# Fitting a helical minibinder to a DUF3077 protein

How can a small protein cover an oily surface that is hemmed in by charges? At this site on a DUF3077 domain-containing protein from Stenotrophomonas, helices present leucine, methionine and alanine, with acidic and basic side chains among and around them. A partner must shield the nonpolar patches while satisfying the polar groups it takes away from water.

The target sequence, possibly one domain of the protein: MNAKHVPFPGSGHNDPANTEDAVPDSHGFIANLQRIGAGASSDGHPWPEPKLPIGRRIQLADADCALAGLRIVHEVMLAAERSRQHGGPEHDVGPRVMEGLMMACLELGTHAAERVRPR

The starting design, a two-helix minibinder of 63 residues: SERRRARRELQRKLDEMIQLTARVVARKLETGGPEERRRYREFGESQFDLYRELSELIDRYFA

In silico complex, binder last:
């Protein structure tokens, strides 16, 4: 039901007068996904070097996001192995899943290095 | 100083990844057969090479 077309909080480009705490869902999953999709780092903030060209800031933010993702994939691998060791074979995610996670780690690491490399 | 802080944060994430990769590999070396141990050893070596490259890039190009 579309009751009204009220702009989302922060619809102004620089909206510090509304403050970081004035927007109820500014820390929500969707808001952070939108910021990261627009080139923010994994913490939802733009790469903090404002003098860099915007494309370079996006590349460095991508490297930061890739490292954050790489950490999560490693943690999933540890959890999967713990589940196999302590929960027995019915909790084994299997070698296909583990190989996929290894491939994701290699791609994320490669991506991070390419994004840090100057252009 | 924002550049310096951003550089330190990226390096901190890299240092954490070095430790996590070592933990993943170590657990598989404890539990795997010869083929699985070989695969995870190769994985670890590839990840550590990437981390070394990233560290060199951070040192050289963020300075």
């Amino acid at each position: 039901m579309n009751a009204k077309h009220v702009p989302f909080p922060g619809s102004g480009h620089n909206d510090p007068a509304n403050t970081e705490d004035a927007v109820p869902d500014s820390h929500g999953f969707i808001a952070n996904l939108q910021r990261i999709g627009a080139g923010a780092s994994s913490d939802g903030h733009p790469w903090p070097e404002p003098k860099l060209p915007i494309g370079r800031r996006i590349q460095l933010a991508d490297a930061d996001c890739a490292l954050a993702g790489l950490r999560i994939v490693h943690e999933v691998m540890l959890a999967a192995e713990r589940s196999r060791q302590h929960g027995g074979p019915e909790h084994d995610v299997g070698p296909r899943v583990m190989e996929g996670l290894m491939m994701a780690c290699l791609e994320l690491g490669t991506h991070a290095a390419e994004r840090v490399r100057p252009r | 100083s924002e550049r310096r802080r951003a550089r330190r944060e990226l390096q901190r994430k890299l240092d954490e990844m070095i430790q996590l990769t070592a933990r993943v590999v170590a657990r598989k070396l404890e539990t795997g057969g010869p083929e699985e141990r070989r695969r995870y050893r190769e994985f670890g070596e590839s990840q550590f090479d990437l981390y070394r490259e990233l560290s060199e890039l951070i040192d050289r190009y963020f300075a």

Every structure here, and every gain, loss or tie, is a computed estimate rather than a measurement. Each variant is built from and compared with the working design, the best one so far.

## Around the target's His74

Q: What happens with F43W, in the binder's second helix?

A: The variant is a better predicted binder and becomes the working design. Phe43 rests against the target's Met77, Met102 and Cys105. Trp43 keeps these neighbours, reaches His74 and Leu106, and hydrogen-bonds to the backbone of Met102. A broad ring with a hydrogen-bond donor may help in this setting, although the binder's Lys13 and Val24 give up some contact.

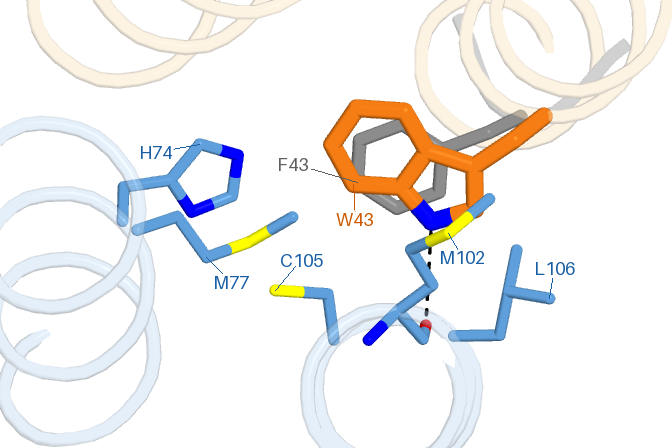
F43W beside His74, Met77, Met102, Cys105 and Leu106, with the old side chain gray, the new one orange and target residues blue. Here and below, any dashes link polar atoms that lie close in one sampled model; the text counts only contacts that most of the models share.

Q: How does L20F, in the first helix, fare?

A: It gives a much poorer predicted binder, so Leu20 stays. Leucine lies against the target's Arg71 and His74, and phenylalanine extends this to Glu75 and Leu78. The added contacts do not explain the loss, though a rigid ring may fit awkwardly between the helices.

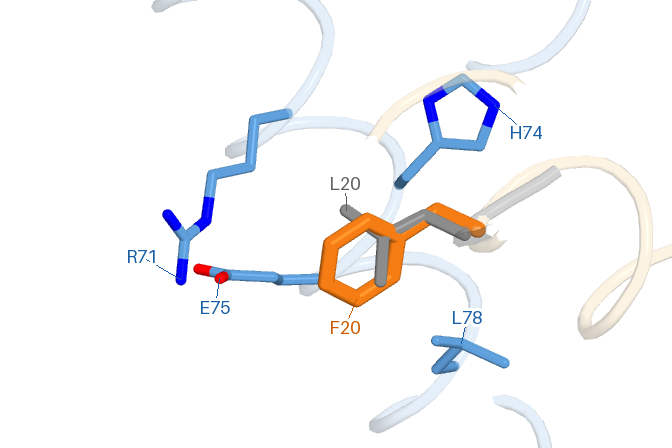
L20F with the target's Arg71, His74, Glu75 and Leu78.

Q: What about K28E, in the first helix, together with Q47K, in the second?

A: The pair makes a much poorer predicted binder and is dropped. No reliable bound arrangement emerges, so only the old contacts can guide us. Lys28 forms a salt bridge with the target's Glu81, near Arg84, while Gln47 touches Cys105 and Leu106 and hydrogen-bonds to the latter's backbone. Glu28 could repel Glu81, and Lys47 could bring a charge into nonpolar surroundings. Either or both may be responsible.

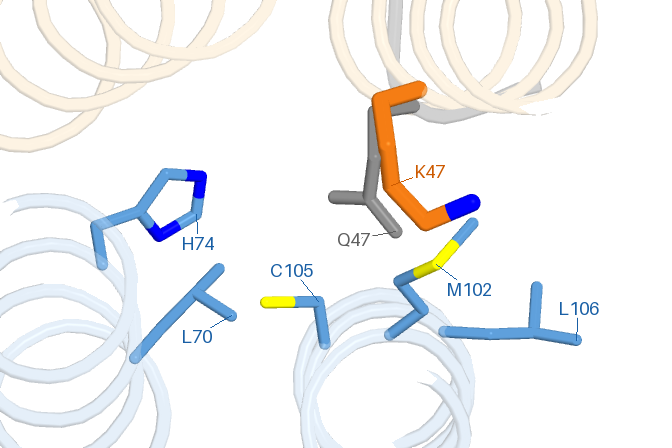
Q47K with the target's Leu70, His74, Met102, Cys105 and Leu106.

Q: What does T21A do in the middle of the first helix?

A: Here we get a much poorer predicted binder, whose placement on the target is uncertain. Thr21 hydrogen-bonds to the target's His74, and alanine has no hydroxyl to offer. That bond plausibly helps locate the helix while satisfying a polar ring within the interface. Thr21 is retained.

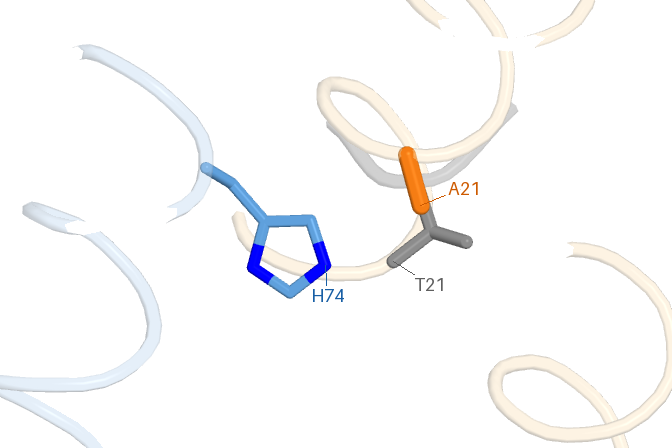
T21A with the target's His74.

## Near the target's Arg56 and Trp47

Q: What follows from Y61Q, near the end of the second helix?

A: A better predicted binder results, and Gln61 joins the working design. Tyr61 leans on the target's Arg56 and Leu60. Glutamine keeps the Leu60 contact and hydrogen-bonds to Arg56, suggesting that a flexible amide suits this charged edge. The binder's Lys13 also regains Asp64 and Leu67, and its Phe62 meets Trp47, so the benefit may be spread out.

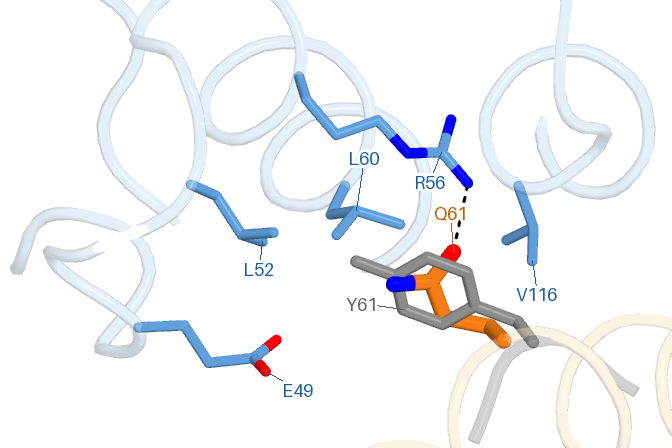
Y61Q with the target's Glu49, Leu52, Arg56, Leu60 and Val116.

Q: What if E16I, in the first helix, is combined with Q61R?

A: This variant is a much poorer predicted binder, and neither swap is kept. Glu16 had a salt bridge to the target's Arg71, and Gln61 its bond to Arg56. The binder now sits differently, with Ile16 against Ile72 and Arg61 just grazing Ser83 and His91. Losing an ion pair could destabilize the original arrangement, as could setting arginine beside arginine, but we cannot separate the two.

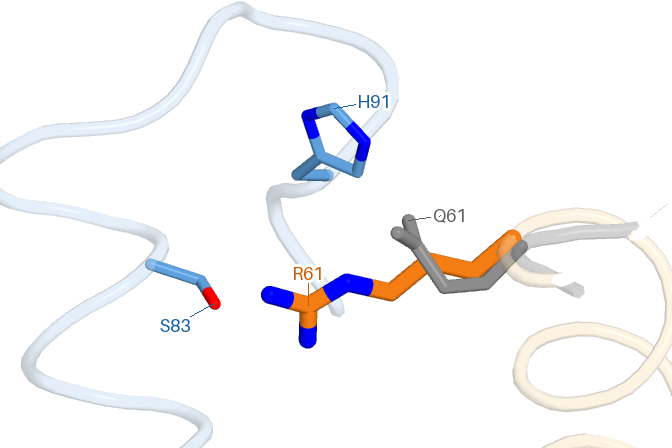
Q61R with the target's Ser83 and His91, the old binder laid onto the new pose.

Q: How does the design respond to F62S, its next-to-last residue?

A: It becomes a poorer predicted binder, so Phe62 remains. The phenyl ring touches the target's Trp47, whereas serine finds no lasting partner. Binder residues Leu54 and Gln61 also lose touch with Leu67 and Leu60, respectively. New polar links, from the binder's Arg7 to Glu49 and Lys13 to Ser42, apparently cannot replace the nonpolar support at this end.

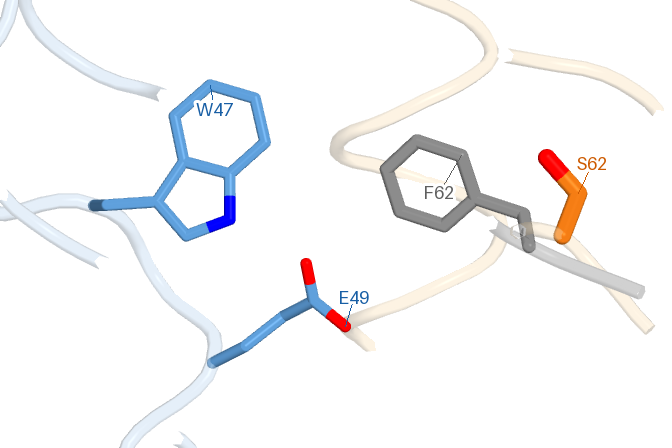
F62S with the target's Trp47 and Glu49.

## The acidic patch and the target's C-terminal stretch

Q: What comes of E9R, in the first helix, with L57A, in the second?

A: Together they yield a better predicted binder, and both are carried forward. Glu9 hardly reaches the target's Asp64, while Arg9 forms salt bridges with Asp43 and Asp64. Ala57 keeps leucine's contacts with Val116 and Arg117 but lets go of Ala113. Elsewhere the binder's Lys13 gains a hydrogen bond to Ser42, and Phe62 leaves Trp47. Matching the acidic patch is an appealing explanation, but neither swap is tested alone.

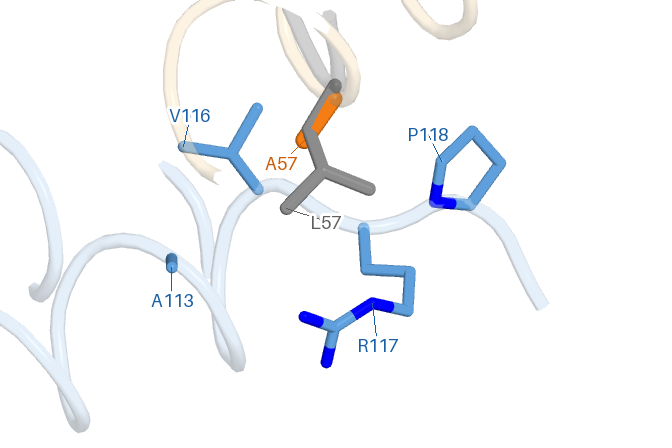
L57A with the target's Ala113, Val116, Arg117 and Pro118.

Q: What is the effect of R23Y, in the first helix, plus A57F?

A: Predicted binding is about the same, and the working design stands. Tyr23 touches the target's Leu78 just as Arg23 does. Phe57 adds Ala113 and Pro118 to alanine's contacts with Val116 and Arg117. Both positions seem to tolerate a ring, although opposing effects could be cancelling.

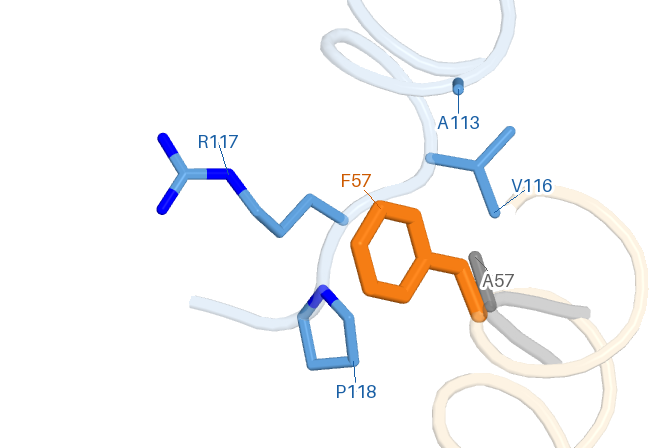
A57F with the target's Ala113, Val116, Arg117 and Pro118.

## The face around the target's Leu106

Q: Where does L50Q, midway along the second helix, leave us?

A: With a comparable predicted binder, so Leu50 is kept. Both side chains cover the target's Leu106, Gly109 and Thr110, and glutamine adds hydrogen bonds to Thr110 and the Leu106 backbone. Those bonds may simply repay the cost of taking an amide out of water.

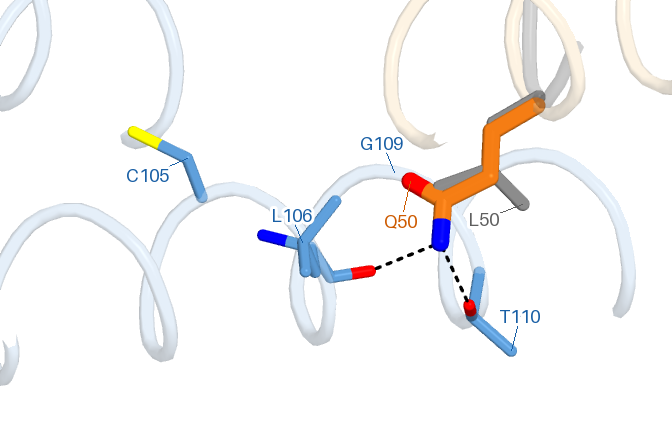
L50Q with the target's Cys105, Leu106, Gly109 and Thr110.

Q: What happens when W43F restores the original ring?

A: The variant is neither a better nor a poorer predicted binder, and Trp43 stays. Phe43 touches the target's Met77, Met102, Cys105 and Leu106, but lacks the backbone bond and the His74 contact. The binder's Val24 picks up His74 instead. Tryptophan's earlier advantage may depend on the rest of the design, which has since changed, so its hydrogen bond cannot be called essential.

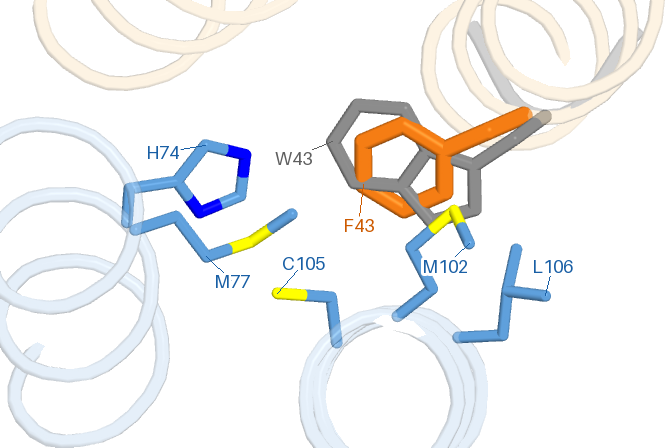
W43F with the target's His74, Met77, Met102, Cys105 and Leu106.

## Nonpolar contacts of the first helix

Q: How does L10M compare?

A: Predicted binding barely moves, and the swap is not adopted. Leu10 sits against the target's Trp47 and Asp64. Met10 keeps Trp47 and trades Asp64 for Val116, while the binder's Phe62 returns to Trp47. Two nonpolar side chains of similar size appear to serve equally well.

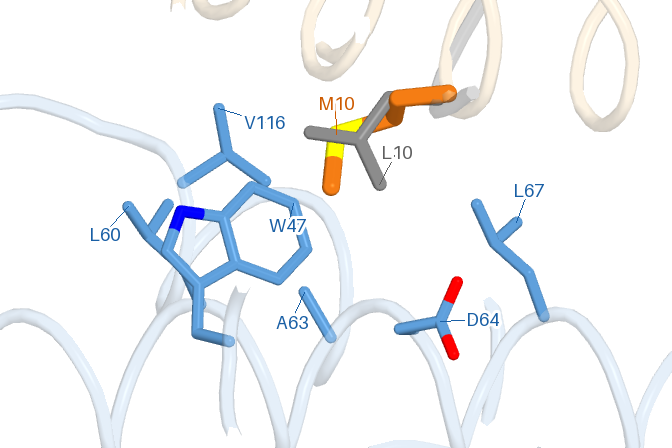
L10M with the target's Trp47, Leu60, Ala63, Asp64, Leu67 and Val116.

Q: And V24K, farther along the same helix?

A: That makes a much poorer predicted binder, so Val24 is retained. Valine nestles against the target's Met77 and Leu78, whereas lysine touches His74 and Met77 and forms no salt bridge. The binder's Arg23 loses Leu78, and Lys28 and Thr31 each lose an interaction with Glu81. A long, charged side chain in this oily spot probably unsettles the neighbouring stretch.

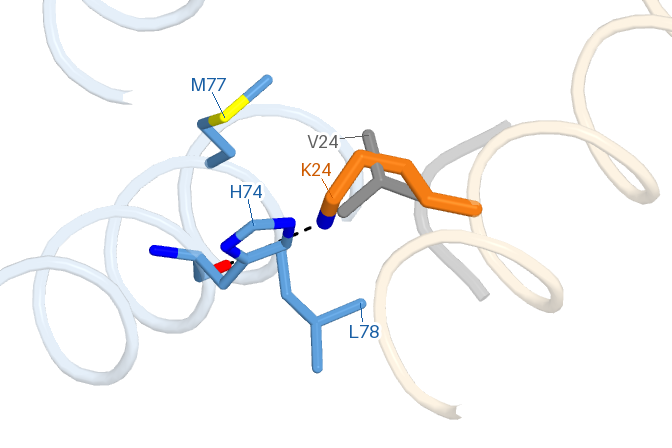
V24K with the target's His74, Met77 and Leu78.

## The margins of the interface

Q: What does S46L change in the second helix?

A: Little: it is an equivalent predicted binder, and Ser46 stays. Serine only brushes the target's Leu106, while leucine settles against it. The binder's Trp43, Gln47 and Leu50 already touch that residue, so further cover may add little.

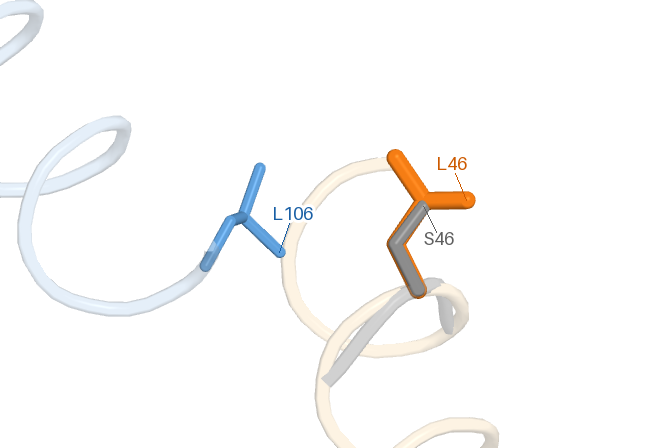
S46L with the target's Leu106.

Q: What about E53Q, two turns along?

A: The two designs are about level as predicted binders, and Glu53 is kept. Its salt bridge with the target's Arg117 becomes a hydrogen bond from glutamine. At this edge, a neutral polar partner seems sufficient.

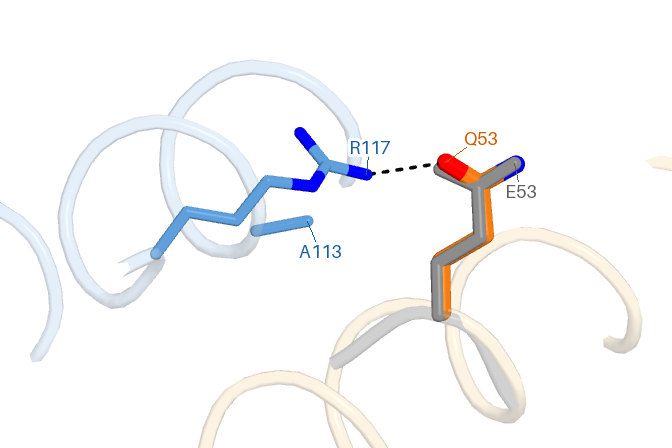
E53Q with the target's Ala113 and Arg117.

Q: How does E2W, at the start of the first helix, turn out?

A: A poorer predicted binder emerges, so Glu2 remains. Glutamate touches the target's Pro50, while tryptophan lies against Pro48 and Glu49. The binder's Ala6 loses Glu49, and its Arg23 comes close to the like-charged Arg82. The cause is unclear, though a bulky ring may sit badly against this loop.

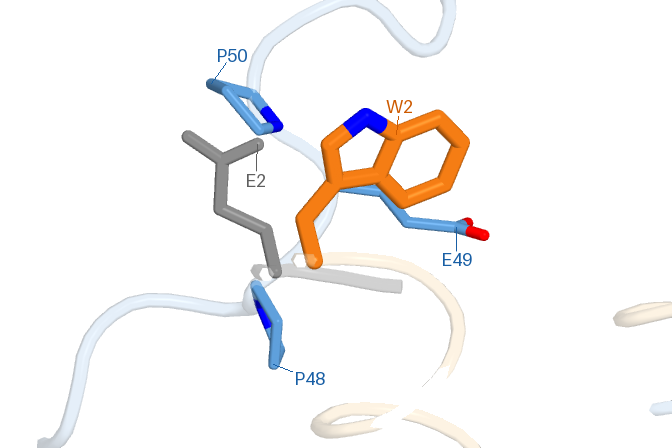
E2W with the target's Pro48, Glu49 and Pro50.

## What this target wants

The best design carries E9R, F43W, L57A and Y61Q. It is a much better predicted binder than the starting design, and its interface is modelled with confidence.

Its sequence: SERRRARRRLQRKLDEMIQLTARVVARKLETGGPEERRRYREWGESQFDLYRELSEAIDRQFA

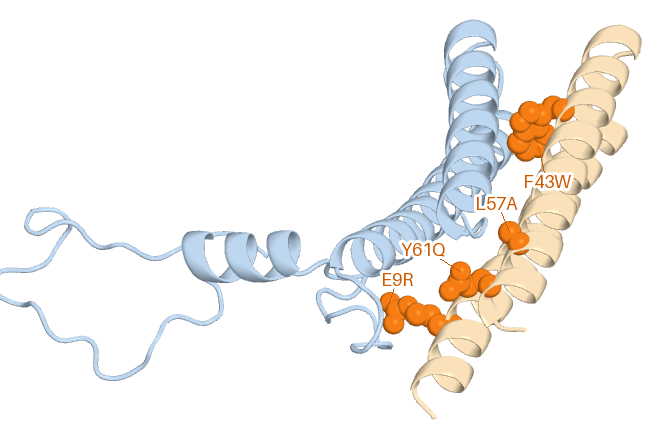
The whole final complex, with the target pale blue, the binder pale orange and side chains that differ from the start as orange spheres.

At the centre, the predictions favor a close fit: binder Leu20 against the target's Arg71 and His74, the Thr21 hydroxyl bonded to His74, and a compact, nonpolar Val24 against Met77 and Leu78. They accept either tryptophan or phenylalanine at binder position 43, over Met102 and Cys105, and leucine or methionine at position 10, beside Trp47. Binder Met17 and Leu54 add nonpolar cover, though neither is varied.

Around that centre, they favor complementary polar groups, including binder Gln61 at the target's Arg56. The best design also pairs its Arg9 with Asp43 and Asp64, Glu16 with Arg71, Lys28 with Glu81, and Gln47 with the Leu106 backbone, though these positions are only changed in paired swaps. Binder positions 46, 50 and 53 look tolerant, as perhaps do 23 and 57.

The predictions argue against phenylalanine at binder position 20, alanine at 21, lysine at 24, tryptophan at 2 and serine at 62, and against the pairs K28E with Q47K and E16I with Q61R. Throughout, they favor side chains suited to their surroundings, and extra contact alone does not reliably make a better predicted binder.